# Fitting a minibinder to a ribonuclease P protein

The surface that the binder covered ran from a helix, across the face and edge of a β-sheet, to a lysine-rich loop. Hydrophobic side chains lay in the middle, with many positive charges around them. This surface belonged to the protein component of ribonuclease P from Bacteroidota.

Target sequence: MKFDLKKSERIHHRDEIQMLFTKGKTFVDFPFRVIYLSVPKETEAVKIAVSIPKKKIKKAVDRNLLKRRTKEAYRLNKHSLKSAIAKQEFTLLIMFIFQSKEILPFMEIQDKINRILLRLEKLYGKTD

Starting binder, 81 residues: DEEELKLVYKKKLRNGDIEVELYVARYYDSELEAQMYLVIIIDIDEKGEFEIREHYEIPADDEEELREIIKKEEILKEFFD

All structures and binding changes described here were predicted by a computer model, and none was measured. Each design was made from the best one so far, the incumbent, and compared with it.

## The helix and the sheet face

The predicted effect of I40R was much weaker binding. The binder's Ile40, on its third strand, had rested against the target's Phe21, and with arginine the model could not place the binder reliably. A long, charged side chain presumably suited this hydrophobic spot poorly.

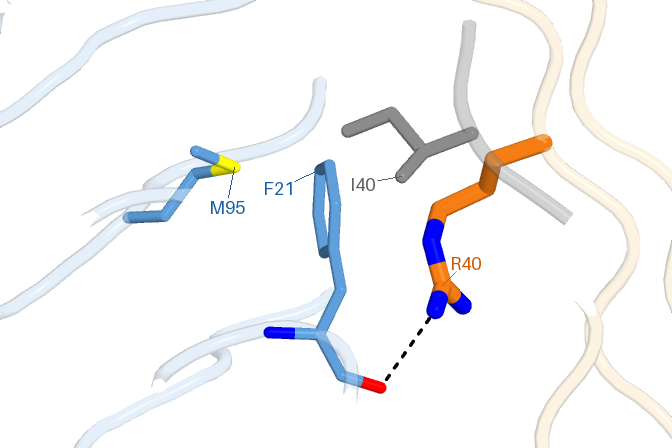
I40R near target Phe21 and Met95, with the old side chain gray, the new one orange and target residues blue. Dashes in these pictures mark polar contacts in a single prediction; some don't hold up in repeat predictions, and the text doesn't count them.

Carrying H55T + D61K, the binder was predicted to attach more firmly, and this design became the incumbent. On the binder's fourth strand, His55 had touched the target's Pro53 and Ile97, whereas threonine touched only Ile97. Loop position 61 made no lasting target contact with either side chain, and a salt bridge from binder Glu51 to target Lys67 disappeared. Threonine favors strands, which may have helped, but neither mutation was tested alone.

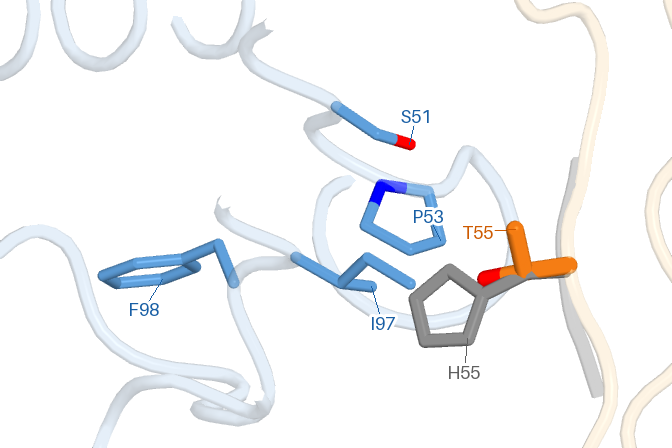
H55T beside target Ser51, Pro53, Ile97 and Phe98.

Predicted binding after I52V was worse than the incumbent's. The binder's Ile52, also on the fourth strand, had lain against the target's Ser51 and Met95. Valine, one carbon smaller, kept Ser51 but apparently could not reach the methionine.

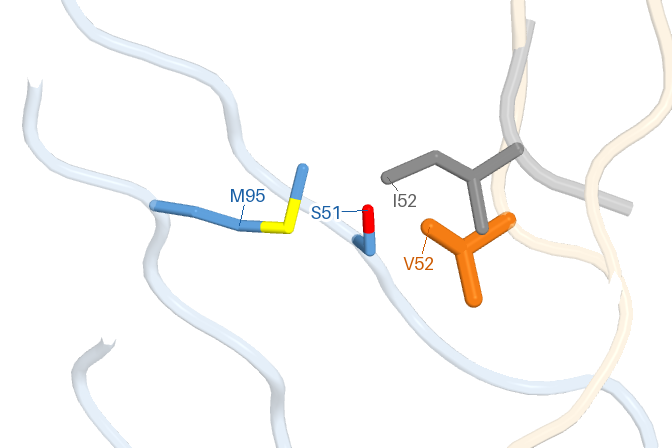
I52V beside target Ser51 and Met95.

## The binder's N-terminal segment and central strands

The expected effect of E4L + L7V was weaker binding. In the binder's opening loop, Glu4 had lain along the target's Lys25, while leucine only grazed that stretch. On the first strand, Leu7 had touched target Phe21 and Thr22, and valine kept only Thr22. Binder Lys10 also lost its hydrogen bond to target Gln18. Either mutation could have been responsible.

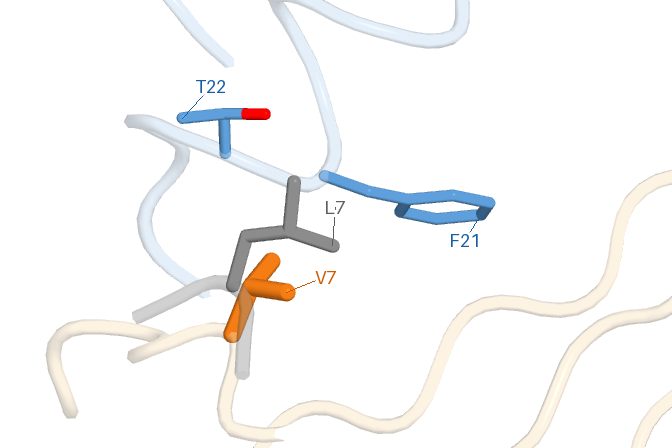
L7V beside target Phe21 and Thr22.

With E3F, the binder was expected to hold about as firmly as before, so the incumbent stayed. Binder position 3 met the target's Thr26 through a hydrogen bond between backbones, which phenylalanine preserved. The ring added no contact of its own.

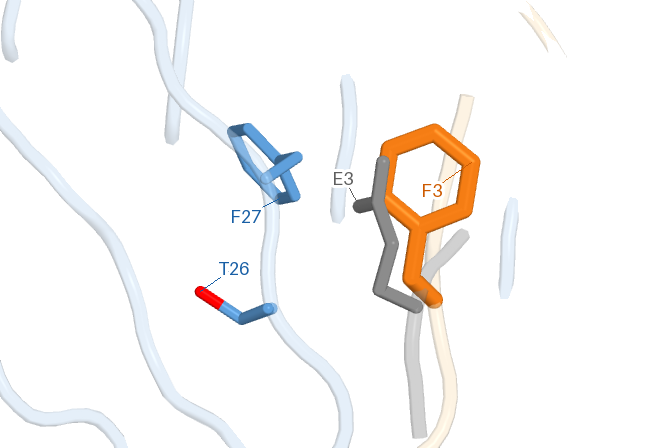
E3F near target Thr26 and Phe27.

Modelled binding after I52L fell below the incumbent's. Like valine, leucine kept the target's Ser51 and lost Met95. Since leucine and isoleucine are the same size, shape seemed to matter here as well as bulk.

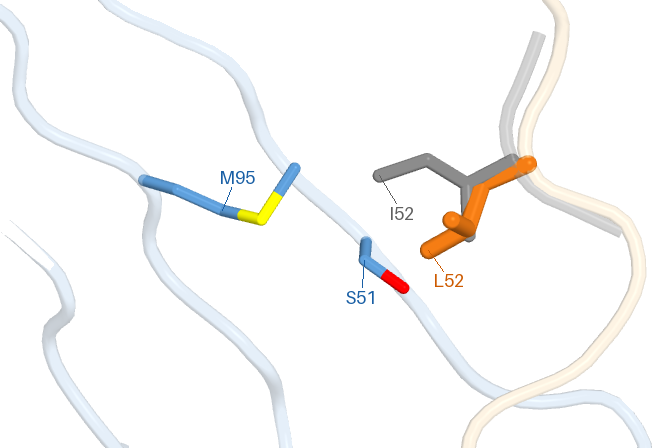
I52L beside target Ser51 and Met95.

L38M + E57Y left predicted binding neither stronger nor weaker, and the pair was not kept. On the binder's third strand, methionine at 38 held on to target Arg33 and Ile35 but exchanged Phe21 for Thr26. On the fourth, tyrosine gave up Glu57's salt bridge to target Arg33, while still lying against that arginine and hydrogen bonding to Gln99. Gains and losses may have cancelled.

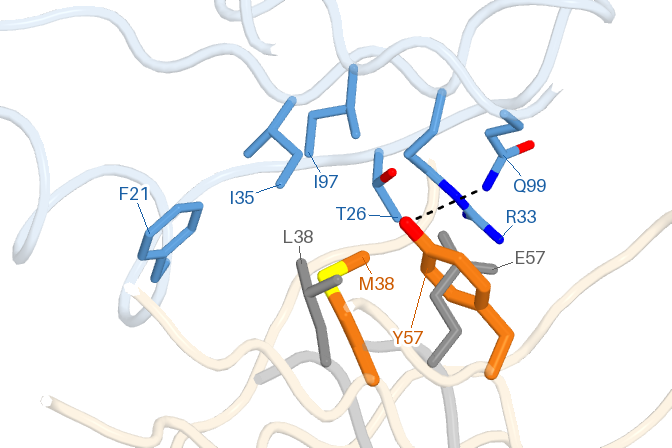
L38M + E57Y among target Phe21, Thr26, Arg33, Ile35, Ile97 and Gln99.

Carrying E3K + I52W, the binder was predicted to attach less firmly. Lys3 kept the backbone bond to target Thr26. Tryptophan retained the target's Ser51 and Met95 and also reached Ile17 and Val50, but binder Glu54 lost its hold on target Lys55. The large ring may have displaced its neighbors, or the added lysine may have suited a positive target poorly. In either case, a wider reach at 52 did not deliver a better design.

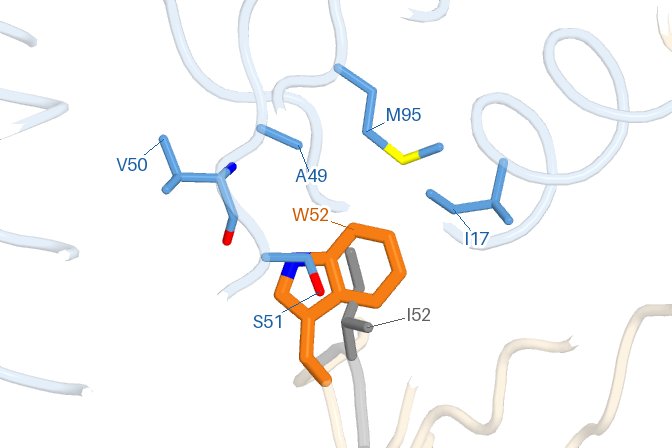
I52W among target Ile17, Ala49, Val50, Ser51 and Met95.

Computed binding after E2Y + I52Y was far worse than the incumbent's. The binder's Glu2 had formed a salt bridge with target Arg119, which tyrosine cannot do, and position 52 again received a bulky ring in place of isoleucine. No dependable arrangement of the complex emerged, so there were no new contacts from which to divide the blame.

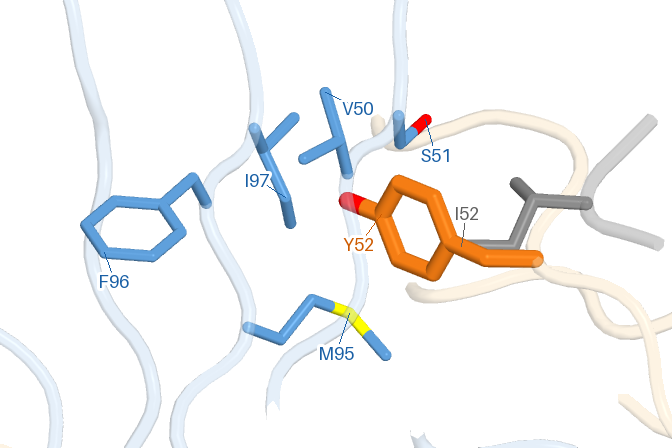
I52Y laid onto the earlier design's pose, near target Val50, Ser51, Met95, Phe96 and Ile97.

The predicted effect of L5M was a weaker interaction. In the binder's opening loop, Leu5 had nestled among the target's Phe21, Gly24, Thr26 and Ile35, with a backbone hydrogen bond to Gly24. Methionine kept only Thr26 and Ile35. Branched leucine probably filled this site in a way that also held the backbone in position.

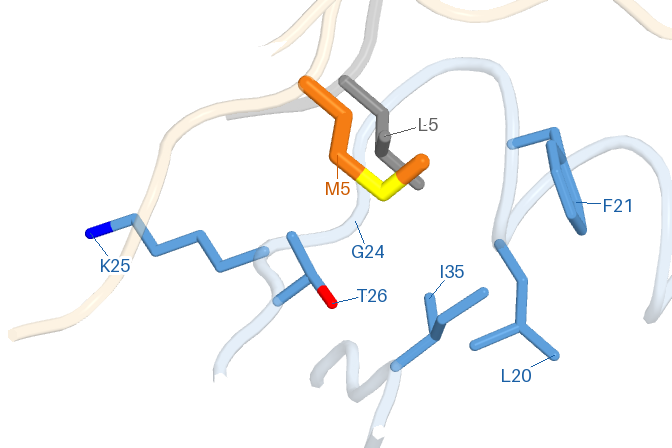
L5M among target Phe21, Gly24, Thr26 and Ile35.

## Charged residues along the binder's fourth strand

With E57D, the binder was expected to hold less firmly. Aspartate preserved the salt bridge to the target's Arg33 but, being a carbon shorter, no longer lay against that side chain. Elsewhere, binder Glu19 lost its salt bridge to target Arg14. Charge alone seemed insufficient at 57, a reading consistent with the earlier tolerated pair, in which uncharged tyrosine still leaned on Arg33.

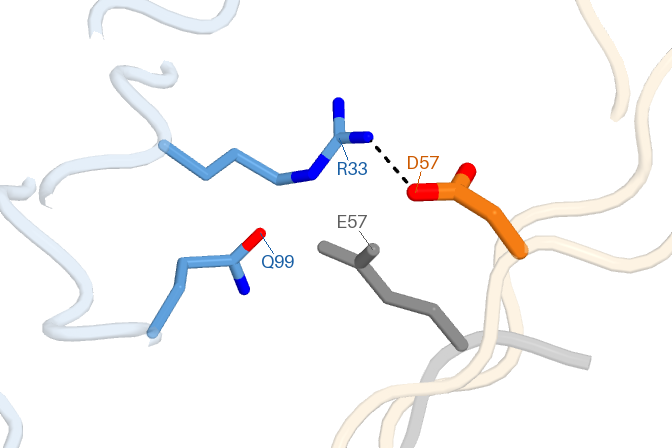
E57D beside target Arg33 and Gln99.

Predicted binding after E54L was poorer than the incumbent's. The binder's Glu54 had touched target Lys55 and hydrogen bonded to its backbone, whereas leucine merely rested on target Lys54. A carboxylate can accept backbone hydrogen bonds and complement nearby lysines. Leucine does neither, which plausibly accounted for the loss.

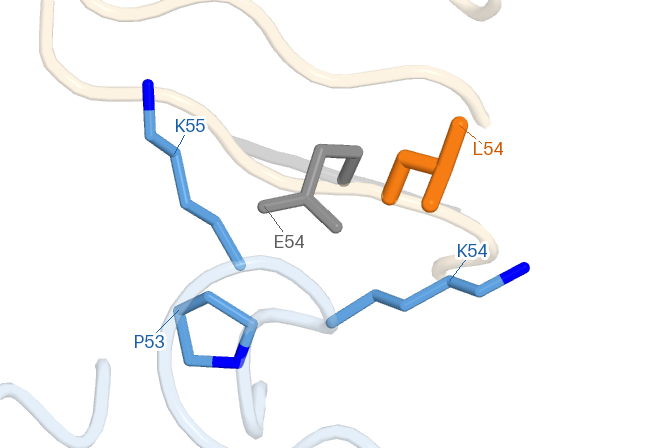
E54L beside target Pro53, Lys54 and Lys55.

## Around the target's Phe21 and the sheet edge

L38I was predicted to strengthen binding, and this design became the incumbent. Isoleucine kept the target's Phe21 and Ile35 while dropping leucine's contact with Arg33, so added contacts did not explain the gain. Isoleucine branches at its β-carbon and favors strands, and it may have steadied the binder's sheet.

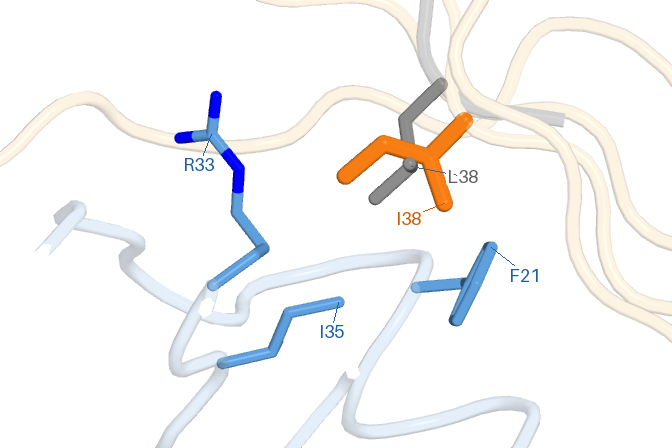
L38I beside target Phe21, Arg33 and Ile35.

Carrying L7Y, the binder was predicted to attach far less firmly. Leu7 had both packed against the target's Phe21 and hydrogen bonded to its backbone, but tyrosine touched only Thr22. Binder Lys10 again lost its bond to target Gln18. Both a smaller and a larger residue had now lost Phe21, suggesting a site closely fitted to leucine.

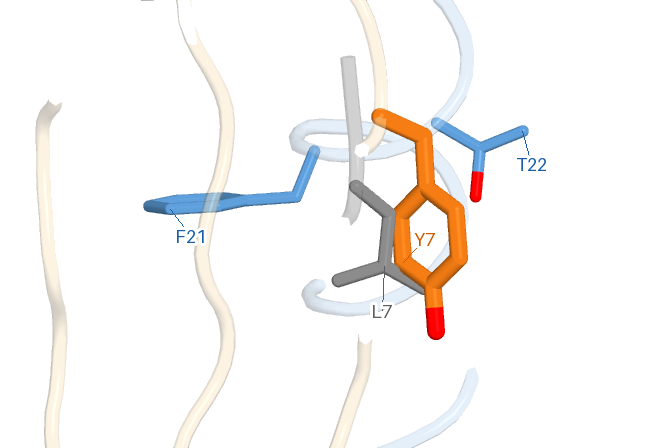
L7Y beside target Phe21 and Thr22.

Modelled binding after E2S + K10R was on par with the incumbent's, and neither mutation was kept. Serine preserved Glu2's hydrogen bond to target Tyr36 but lost the salt bridge to Arg119. Arginine at binder position 10 gave up the bond to target Gln18 and sat near the like charge of Arg14. The contacts did not explain why these changes cost so little.

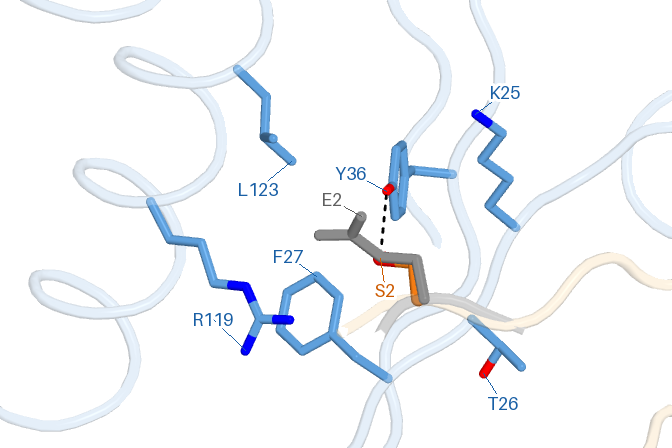
E2S near target Lys25, Phe27, Tyr36, Arg119 and Leu123.

A25L was expected to weaken binding. On the binder's second strand, Ala25 had touched the target's Phe21, and leucine did too. However, binder Leu5 and Leu7 both lost that ring, and the backbone bond from Leu7 went as well. The larger side chain probably crowded its neighbors off their shared partner.

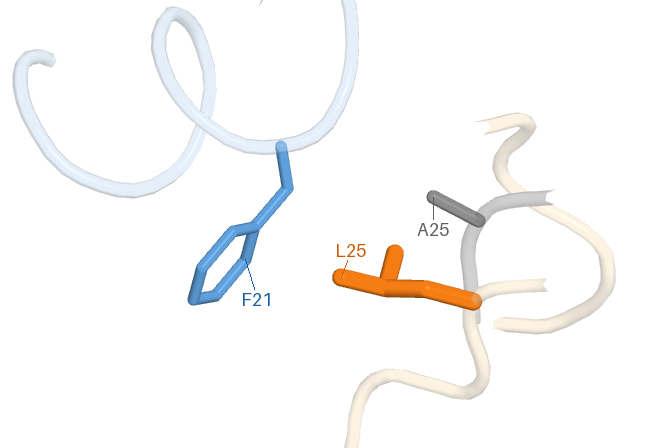
A25L beside target Phe21.

With E2V, the binder was expected to hold equally firmly, leaving the incumbent in place. Valine lay against the target's Lys25 and Phe27, without glutamate's bonds to Tyr36 and Arg119. This single mutation suggested that those polar links were dispensable, perhaps because water competes well for exposed charges.

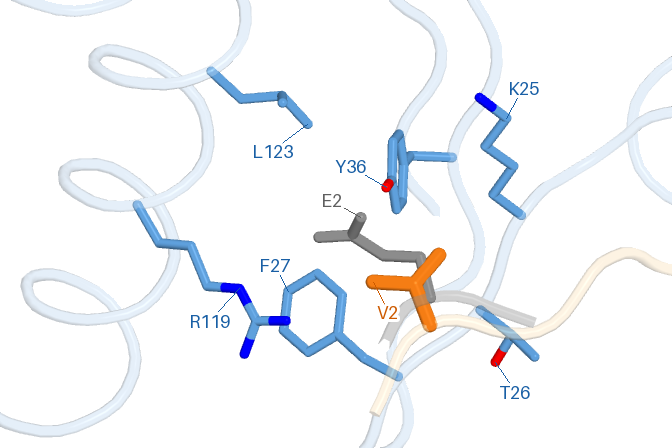
E2V near target Lys25, Phe27, Tyr36 and Arg119.

Computed binding after E3Y was better than the incumbent's, and the mutation was carried forward. Tyrosine made the same backbone bond to target Thr26 as glutamate. Elsewhere, binder Glu2 settled against target Lys25 and binder Lys10 against Gln18, while both a repulsion and a salt bridge at target Arg14 vanished. Any benefit seemed indirect, and the contacts did not show why tyrosine helped when phenylalanine had not.

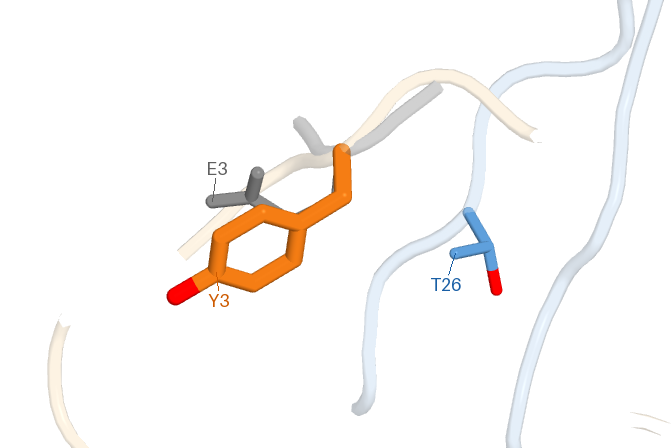
E3Y beside target Thr26.

## Beside the target's Arg14

The predicted effect of I44V was stronger binding, making this design the incumbent. On the binder's third strand, valine touched the target's Arg14 just as isoleucine had. Binder Ile42 now reached that arginine too, and Glu19 regained its salt bridge, although Lys12 again came near the like charge. The smaller side chain may have let Arg14 settle more closely against the binder's sheet.

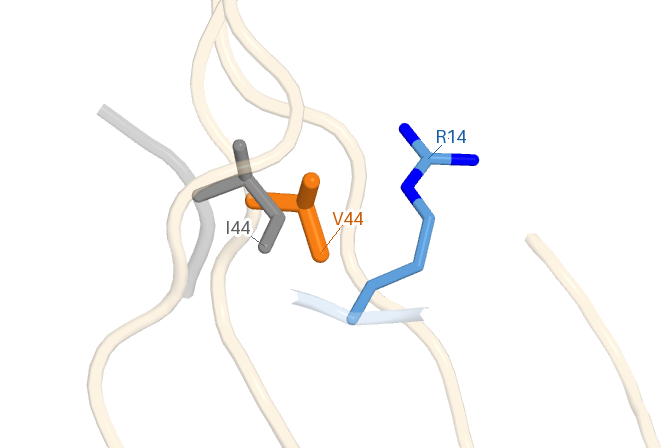
I44V beside target Arg14.

## What the target wanted from a binder

The best design overall carried E3Y + L38I + I44V + H55T + D61K. Its predicted binding was far better than that of the starting binder, and its interface was modelled with confidence.

Final sequence: DEYELKLVYKKKLRNGDIEVELYVARYYDSELEAQMYIVIIIDVDEKGEFEIRETYEIPAKDEEELREIIKKEEILKEFFD

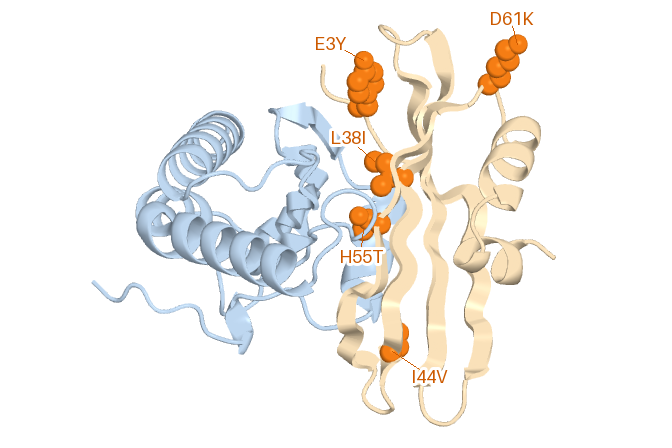
The final complex, with the target pale blue, the binder pale orange and side chains that differ from the start as orange spheres.

The predictions favored a closely fitted hydrophobic cluster around the target's Phe21 and Ile35. In the binder, this meant leucine at 5 and 7, a small alanine at 25, and isoleucine at 38 and 40, with Tyr23 also against the ring. Backbone hydrogen bonds from binder positions 3, 5 and 7 to target Thr26, Gly24 and Phe21 lined this patch. Position 2 tolerated a change of side chain, and tyrosine did best at 3.

Along the binder's fourth strand, the predictions favored isoleucine at 52, although in the final model Ile40 had taken over its contact with target Met95. They also favored glutamate at 54 for the target's lysine loop, and a side chain at 57 long enough to lie against target Arg33. Thr55 and Lys61 were supported only as a pair. At target Arg14, the preferred arrangement was valine at binder position 44, with Glu19 and Glu21 supplying salt bridges.

The changes to avoid, by these predictions, were a positive charge at 40, extra bulk at 7 or 25, methionine at 5, a shorter acid at 57, leucine at 54, and even conservative replacements at 52.